# Edge strand, greasy helix and a loop: mutations in a minibinder against an acyl-CoA thioesterase

The surface in question is a mixed one. The binder covers an exposed strand of the target, a largely hydrophobic helix beside it, and the loops that flank them. The strand offers backbone groups for pairing and alternates greasy side chains with charged or polar ones. The helix offers mostly aromatic and aliphatic side chains.

The target is an acyl-CoA thioesterase, possibly one domain of it, and the binder is a 64-residue minibinder. All structures and binding outcomes described here come from computation; none has been measured in a lab.

Target sequence: MVYTTKKPLRFGDCDPSGIAYFPSYLNILVGVLEDFFASLGFPWKAMTDERRIGVPTVRLDLTFRRPGFQGDELDFALAVHGIGRSSLDMEHTVSARGIELWTAKHRIVATSLDSHASLPWPDDIRTALTSHLETPHAHHPAT

Starting binder sequence: MKKYRLRSDEGYVMDVIVREDGLSFEVYKEGDPDVAPSQGDFLEWVKFFKDHMEEVEEVPLDER

Predicted complex (target, then binder):
């Protein structure tokens, strides 16, 4: 199941010509990832404060196709492609006006906020993340 | 296309590839790939390396 959400591209996200600044996309993307976890029942505040689990990004591969403009409604699609012991591999596709603007291949790692070492996904979080694993790729080995 | 390696005073390394159509990065710790700091979006890594970077070098694309 693909997680979808909509985010507005605002005046403060864009340069004077009305074209989105690259760092603004990254700030919005982090918020989309936080919203995804919250939609599964795992708001980041509880993960950090109660469970002491962070999910740092360890790899990101961005590809830009078309510019985004102030006033665009950004359609985010988050697809889970793989779940390792402590890792999650995702692909984000971002569109506006029916046009793909950019994509990102994205890896995060469950990490102890106390030891800074990777952690296996807790069973409840793993189960929830697995419910979003893409059906055509459900039998792919972890890589 | 070129790959740049940023090393920090805490052993963290960020590899960056700048392309005409995009950007790729990866962060790891030399000698212990299972260790990461508590923050991990790209902008948080940029802030970390701004304060802790000791070295920048250009490396072969296939190195790591």

In the starting model, the binder's strand 3 (Leu23 to Val27) pairs with target residues Val58 to Leu62. Its helix 1 places Phe42 and Leu43 against target residues Phe22, Pro23 and Leu26. A binder loop around Asp34 and Ala36 meets the target near Thr111, His116 and Ser118. Each variant below is compared with the template, meaning the best design so far.

## R19L and D34N

This variant changes Arg19 on binder strand 2 to leucine and Asp34 in the loop to asparagine. Predicted binding is weaker, so the template stays as it is. In the template, the Arg19 side chain hydrogen-bonds to the backbone of target Leu62 and also bonds to target Thr63, while Asp34 pairs backbone to backbone with target Ser118. The variant's model is too uncertain to show what replaces these contacts. A likely factor is that leucine has no polar group with which to replace arginine's hydrogen bonds. The share due to D34N is unknown.

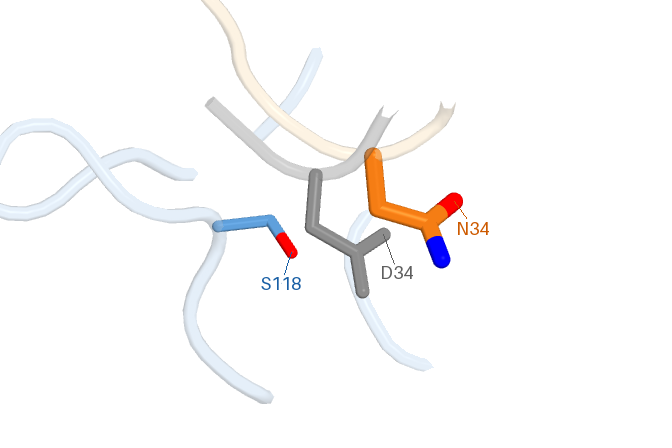
Close-up of D34N, with the old side chain in gray, the new one in orange and target residue Ser118 in blue. These views use one predicted model apiece and draw its polar contacts as dashes; the text counts only contacts that most of the models share.

## F25H and Q39E

Here Phe25, in the middle of binder strand 3, becomes histidine, and Gln39 at the start of helix 1 becomes glutamate. The variant comes out far behind in the prediction, and the template is kept. Phe25 packs on target Thr57 and Leu60 and pairs through its backbone with Leu60; Gln39 has only slight contact with target Pro56. No trustworthy arrangement emerges for the variant, so its new contacts can't be read. Histidine is more polar than phenylalanine, which probably suits the greasy side of Leu60 less well, though Q39E may contribute too.

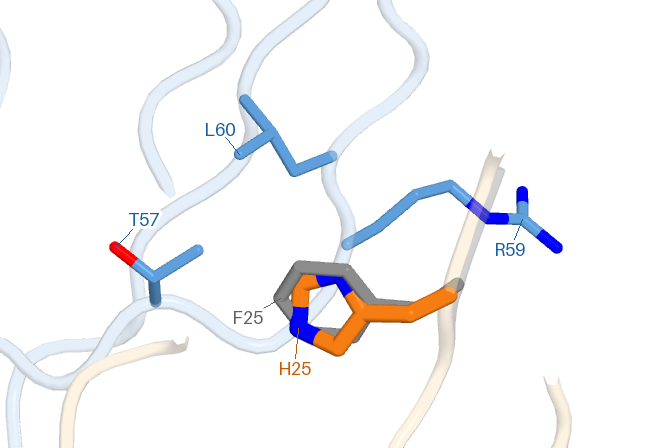
Close-up of F25H, with target residues Thr57, Arg59 and Leu60.

## D21E and F42Y

Asp21, in the loop leading into strand 3, is lengthened to glutamate, and Phe42 on helix 1 gains a hydroxyl as tyrosine. This is a large predicted loss, and neither mutation is carried forward. Asp21 pairs backbone to backbone with target Phe64, and Phe42 packs on target Phe22 and Leu26. The modelled complex is not reliable enough to show how either contact changes. One plausible reason is that tyrosine brings a polar group into a hydrophobic patch. The two mutations can't be separated here.

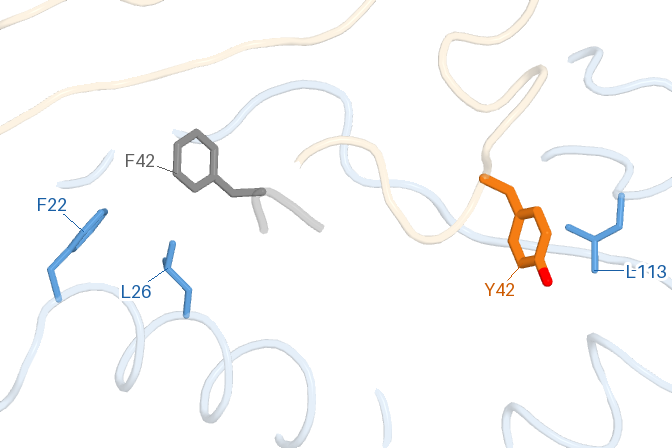
Close-up of F42Y, laid onto the earlier design's pose, with target residues Phe22, Leu26 and Leu113.

## L23V and A36E

Leu23 on strand 3 is trimmed to valine, and Ala36 in the loop becomes glutamate. The variant is expected to be a much weaker binder, and the template doesn't change. Leu23 packs on target Phe22 and pairs with the backbone of Leu62. Ala36 packs on target Thr111 and pairs with the backbone of His116. The prediction doesn't commit to a binding arrangement for the variant. Valine is smaller than leucine and may cover Phe22 less fully, but the new charge at position 36 could matter just as much.

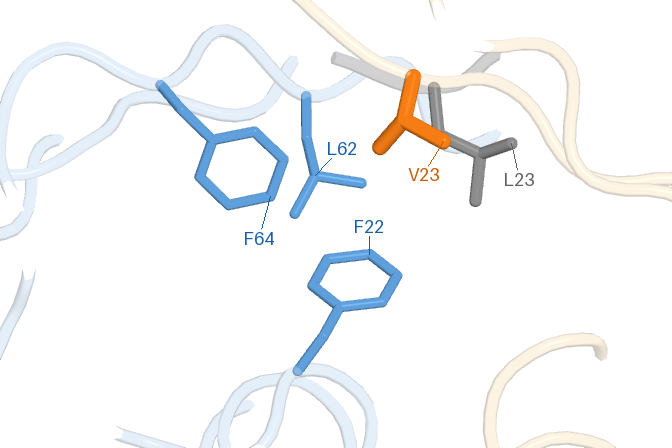
Close-up of L23V, with target residues Phe22, Leu62 and Phe64.

## E26R and D34T

Glu26 on strand 3 is switched to arginine, and Asp34 in the loop to threonine. Predicted binding is far weaker, and the template stands. Glu26 forms a salt bridge with target Arg59, while Asp34 pairs with the backbone of target Ser118. What the variant does instead is unclear, since its pose is poorly defined. The simplest inference is charge: arginine at position 26 would face another arginine, so attraction gives way to repulsion. D34T may add to the loss.

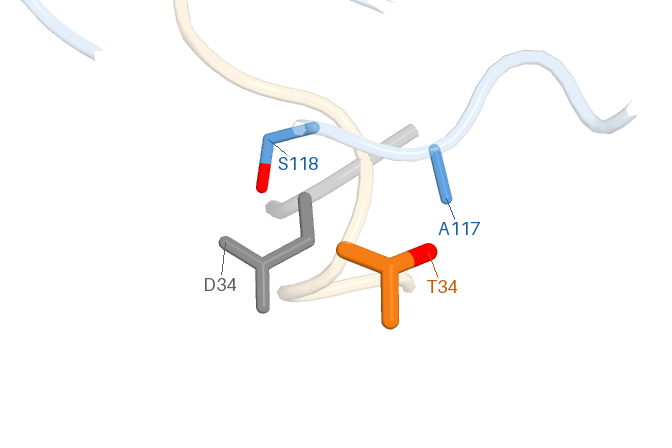
Close-up of D34T, laid onto the earlier design's pose, with target residues Ala117 and Ser118.

## D21E and A36L

D21E returns, this time with Ala36 enlarged to leucine. The pair comes out behind in the prediction, and the template is retained. The template contacts at stake are the backbone pairing of Asp21 with target Phe64, the packing of Ala36 on target Thr111, and the backbone pairing of Ala36 with His116. Again the model gives no dependable view of the replacements. Glutamate keeps the charge of aspartate and leucine adds greasy surface, so the contacts alone don't explain the loss.

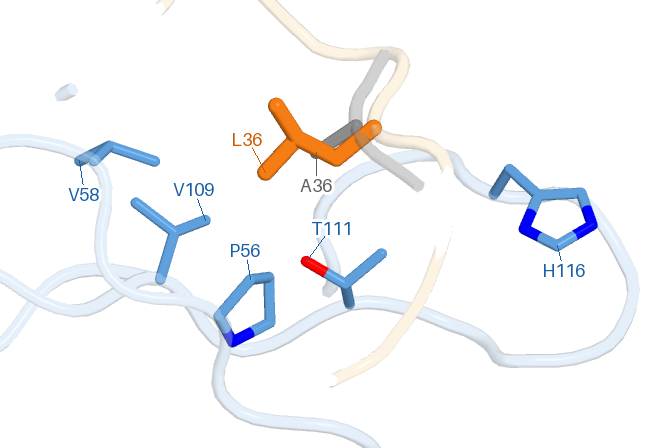
Close-up of A36L, with target residues Pro56, Val58, Val109, Thr111 and His116.

## D21R and E26M

Asp21 becomes arginine and Glu26 becomes methionine, so the binder loses two negative charges and gains a positive one. There is a large predicted loss, and the template remains. Asp21 contributes its backbone pairing with target Phe64, and Glu26 its salt bridge with target Arg59. With no well-defined complex for the variant, the fate of the backbone pairing is unknown. Methionine is uncharged and can't form the salt bridge, which may account for part of the loss. D21R may account for the rest.

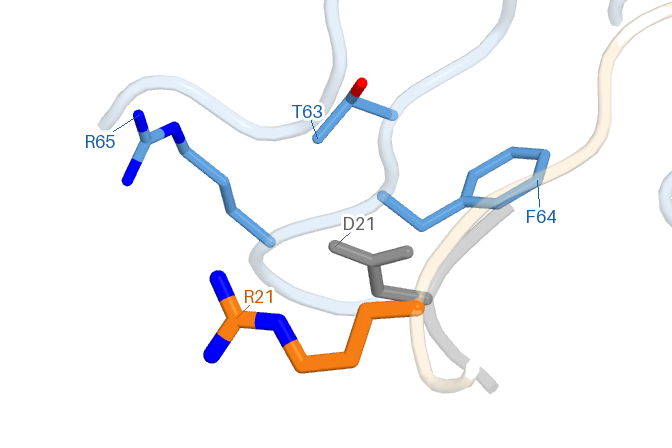
Close-up of D21R, with target residues Thr63, Phe64 and Arg65.

## E26Y and S38Q

Glu26 is now replaced by tyrosine, and Ser38, in the loop just before helix 1, by glutamine. The variant is expected to be a weaker binder, so the template holds. This time the new contacts are visible. Tyr26 packs on target Arg59 where Glu26 made a salt bridge, and Gln38 packs on target His116 where Ser38 had only light contact with Leu113 and His116. Both new side chains touch the target, so the contacts don't explain why the variant loses.

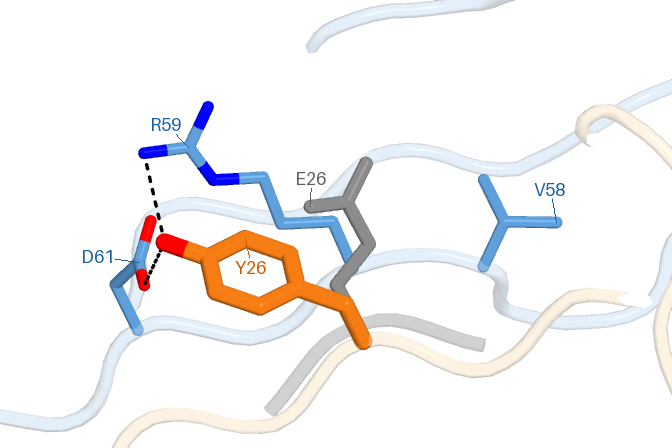
Close-up of E26Y, with target residues Val58, Arg59 and Asp61.

## L23R and A36I

Leu23 becomes arginine and Ala36 becomes isoleucine. Predicted binding is much weaker, and the template is unchanged. Leu23 packs on target Phe22 and pairs with Leu62; Ala36 packs on Thr111 and pairs with His116. The variant's placement on the target is too doubtful to interpret. A long, charged arginine is probably a poor substitute for leucine beside Phe22, though A36I can't be cleared of blame.

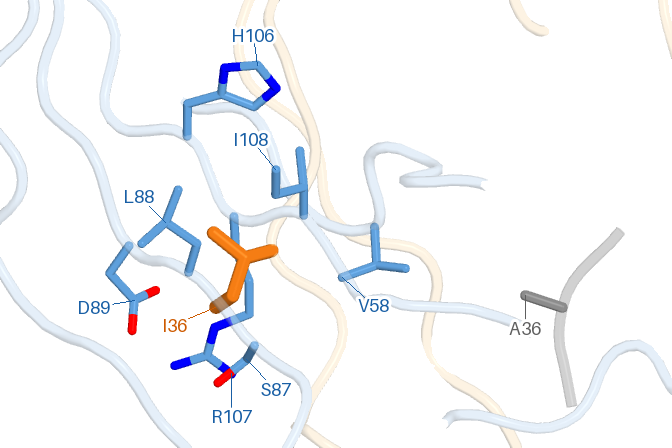
Close-up of A36I, laid onto the earlier design's pose, with target residues Val58, Ser87, Leu88, Asp89, His106, Arg107 and Ile108.

## S38I and F48Y

Ser38 in the loop becomes isoleucine, and Phe48 on helix 1 becomes tyrosine. Predicted binding is stronger, and both mutations enter the template. The contacts offer little explanation. Ser38 grazes target Leu113 and His116, whereas Ile38 grazes Pro56. Residue 48 has no lasting contact with the target either before or after. The gain belongs to the pair, and its source stays open.

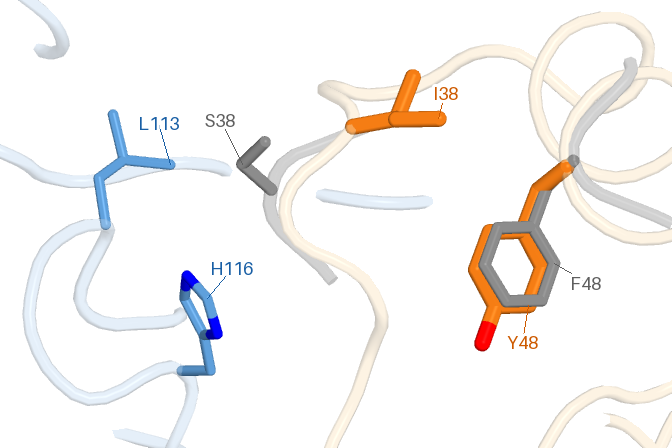
Close-up of S38I and F48Y, with target residues Leu113 and His116.

## V27N and A36Y

Val27, at the end of strand 3, becomes asparagine, and Ala36 becomes tyrosine. The variant comes out far ahead in the prediction and becomes the new template. Asn27 keeps the backbone pairing with target Val58, and its side chain adds a hydrogen bond to the backbone of Thr57. Ala36 has no lasting contact in the current template, but Tyr36 packs on target Val58, Val109 and Thr111 and pairs through its backbone with His116.

Elsewhere, binder Tyr12 gains a hydrogen bond to His116, Asp21 packs on Thr63, and Phe25 trades Thr57 for Phe22. Ser24 and Asp41 lose their packing on Asp61 and Val30. Tyrosine's large aromatic side chain plausibly suits the two valines, but the gain can't be divided between the mutations.

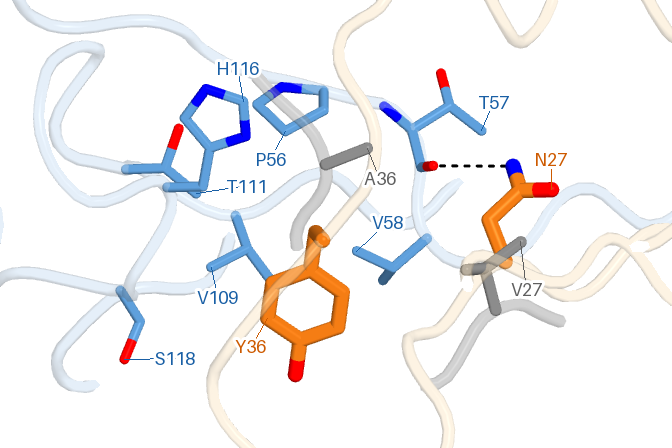
Close-up of A36Y and V27N, with target residues Pro56, Thr57, Val58, Val109, Thr111, His116 and Ser118.

## F25Y and N27S

Phe25 becomes tyrosine, and the recently introduced Asn27 becomes serine. A large predicted loss follows, and the template keeps Phe25 and Asn27. Tyr25 still packs on target Phe22 and Leu60 and retains its backbone pairing, but it exchanges Leu26 for Leu62. Ser27 keeps the backbone pairing with Val58 yet loses the side-chain bond to the backbone of Thr57. Binder Gln39 also loses its packing on Val30 and its own bond to the Thr57 backbone, and Asp21 no longer packs on Thr63. Serine's shorter side chain may simply not reach as asparagine's does, but F25Y could be equally responsible.

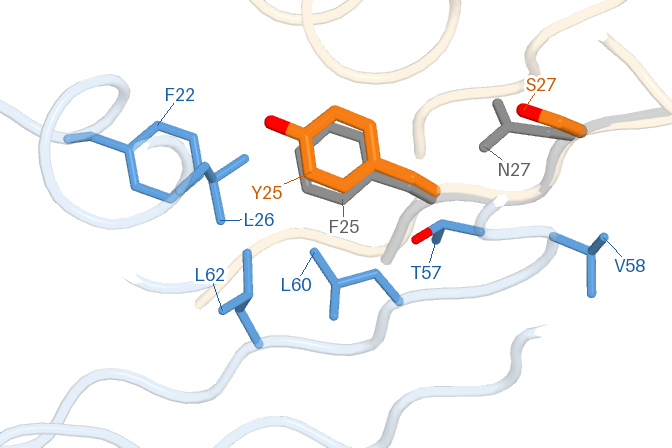
Close-up of F25Y and N27S, with target residues Phe22, Leu26, Thr57, Val58, Leu60 and Leu62.

## Y12N and K47F

Tyr12 on strand 2 becomes asparagine, and Lys47 on helix 1 becomes phenylalanine. Predicted binding is essentially unchanged, so the template is not replaced. Asn12 loses the hydrogen bond that Tyr12 makes to target His116. Phe47 packs on target Tyr21, Pro23 and Asn27, where Lys47 has only marginal contact. Binder Leu23 also gains packing on Phe64, while Val46 loses Phe22. The new aromatic packing may offset the lost bond, which would fit a level result.

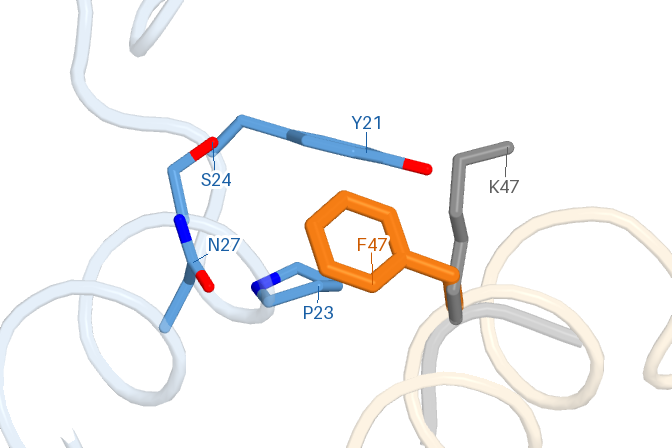
Close-up of K47F, with target residues Tyr21, Pro23, Ser24 and Asn27.

## E26T and D34E

Glu26 becomes threonine, and Asp34 becomes glutamate. The prediction puts this variant level with the template, which is kept. Thr26 gives up the salt bridge with target Arg59 and only skims Val58 and Arg59. Glu34 preserves the backbone pairing with Ser118 and adds a hydrogen bond to that residue. Leu23 also picks up packing on Phe64. The gains around Ser118 and Phe64 may compensate for the missing salt bridge.

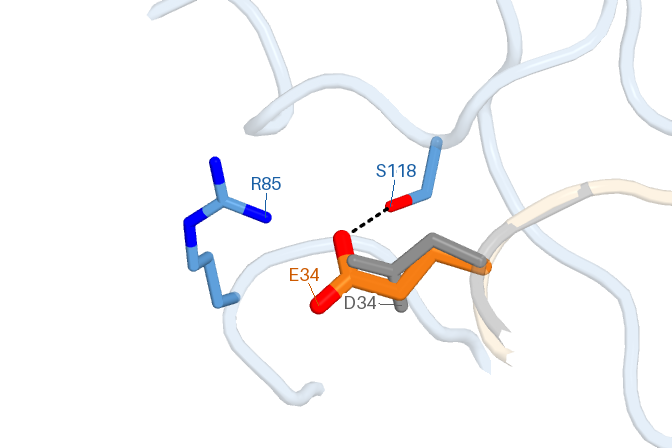
Close-up of D34E, with target residues Arg85 and Ser118.

## I38S and D41M

Ile38 goes back to the original serine, and Asp41 on helix 1 becomes methionine. The variant is expected to be a stronger binder, and both mutations join the template. Neither position explains the gain directly: residue 38 only brushes the target before and after, and residue 41 makes no steady contact in either design. The changes appear elsewhere. Asn27 packs on target Val58, and Asp34 packs on Ala117 and Ser118. In exchange, Tyr12 loses its bond to His116, Val35 its packing on Ala117, and Tyr36 its backbone pairing with His116.

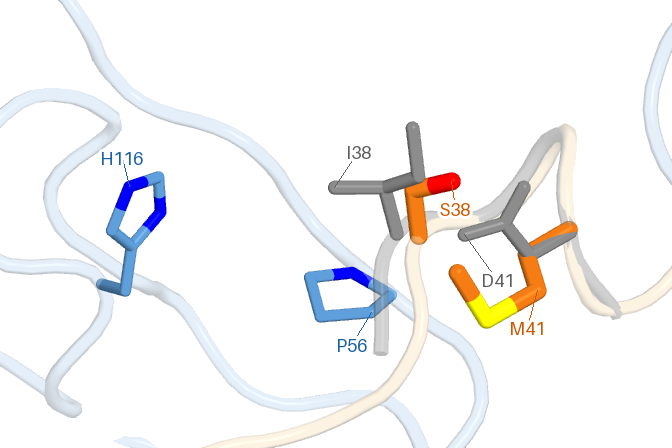
Close-up of I38S and D41M, with target residues Pro56 and His116.

## Y36E and D51T

Tyr36 becomes glutamate, and Asp51 on helix 1 becomes threonine. Predicted binding is weaker, and the template stays put. Tyr36 packs on target Pro56, Val58 and Val109; Glu36 keeps only Val109, though it regains the backbone pairing with His116. Asp51 hydrogen-bonds to target Tyr21, a contact that Thr51 all but loses. Gln39 gains a bond to the Thr57 backbone, but Asn27 and Asp34 lose contacts. A charged glutamate is probably less at home than tyrosine beside proline and valine, although D51T may share the cost.

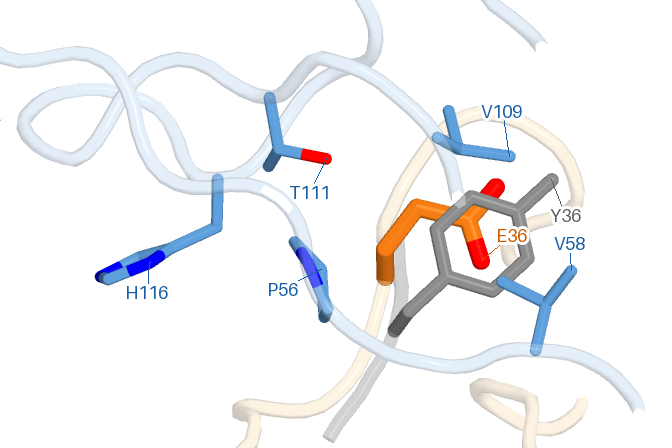
Close-up of Y36E, with target residues Pro56, Val58, Val109, Thr111 and His116.

## The best design

The overall best is the template after I38S and D41M. It differs from the start by V27N, A36Y, D41M and F48Y, with serine back at position 38, and has a large predicted gain over the starting design.

Final binder sequence: MKKYRLRSDEGYVMDVIVREDGLSFENYKEGDPDVYPSQGMFLEWVKYFKDHMEEVEEVPLDER

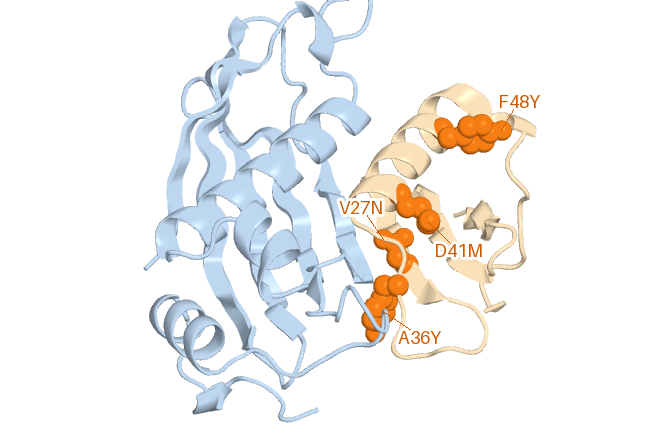
The whole final complex, with the target in pale blue, the binder in pale orange and the side chains that differ from the start as orange spheres.

## What this target wants from a binder

The predictions favor a strand that pairs with target residues 58 to 64 and puts hydrophobic side chains toward the helix. Binder positions 23 and 25 carry much of this: keep leucine at 23 and phenylalanine at 25. Valine or arginine at 23, and histidine or tyrosine at 25, all appear in clearly losing variants, though always with a second mutation.

Around the strand, polar groups do specific jobs. Arg19 bonds to Leu62 and Thr63, and Asn27 reaches the Thr57 backbone. Asp21 is best left alone, since glutamate and arginine both appear only in losing variants. At 26, glutamate suits Arg59, but threonine breaks even alongside D34E, so the salt bridge looks helpful rather than essential. At 34, an acidic residue is the safer choice: aspartate and glutamate hold up, while asparagine and threonine occur in losing pairs.

Position 36 favors a large aromatic side chain against Pro56, Val58 and Val109. Tyrosine arrives with the largest gain, shared with V27N, while glutamate loses in both of its pairings. Leucine and isoleucine also sit in losing pairs, so grease alone may not be enough.

On the helix, the predictions favor hydrophobic residues at 42, 43 and 46 facing the target's own helix, with Gln39 and Asp51 adding hydrogen bonds at the edges. Positions 38, 41 and 48 touch the target little or not at all, so their part in the gains remains unexplained. The main things to avoid are charge against the greasy patches, positive charge facing Arg59, and polar swaps at Phe25.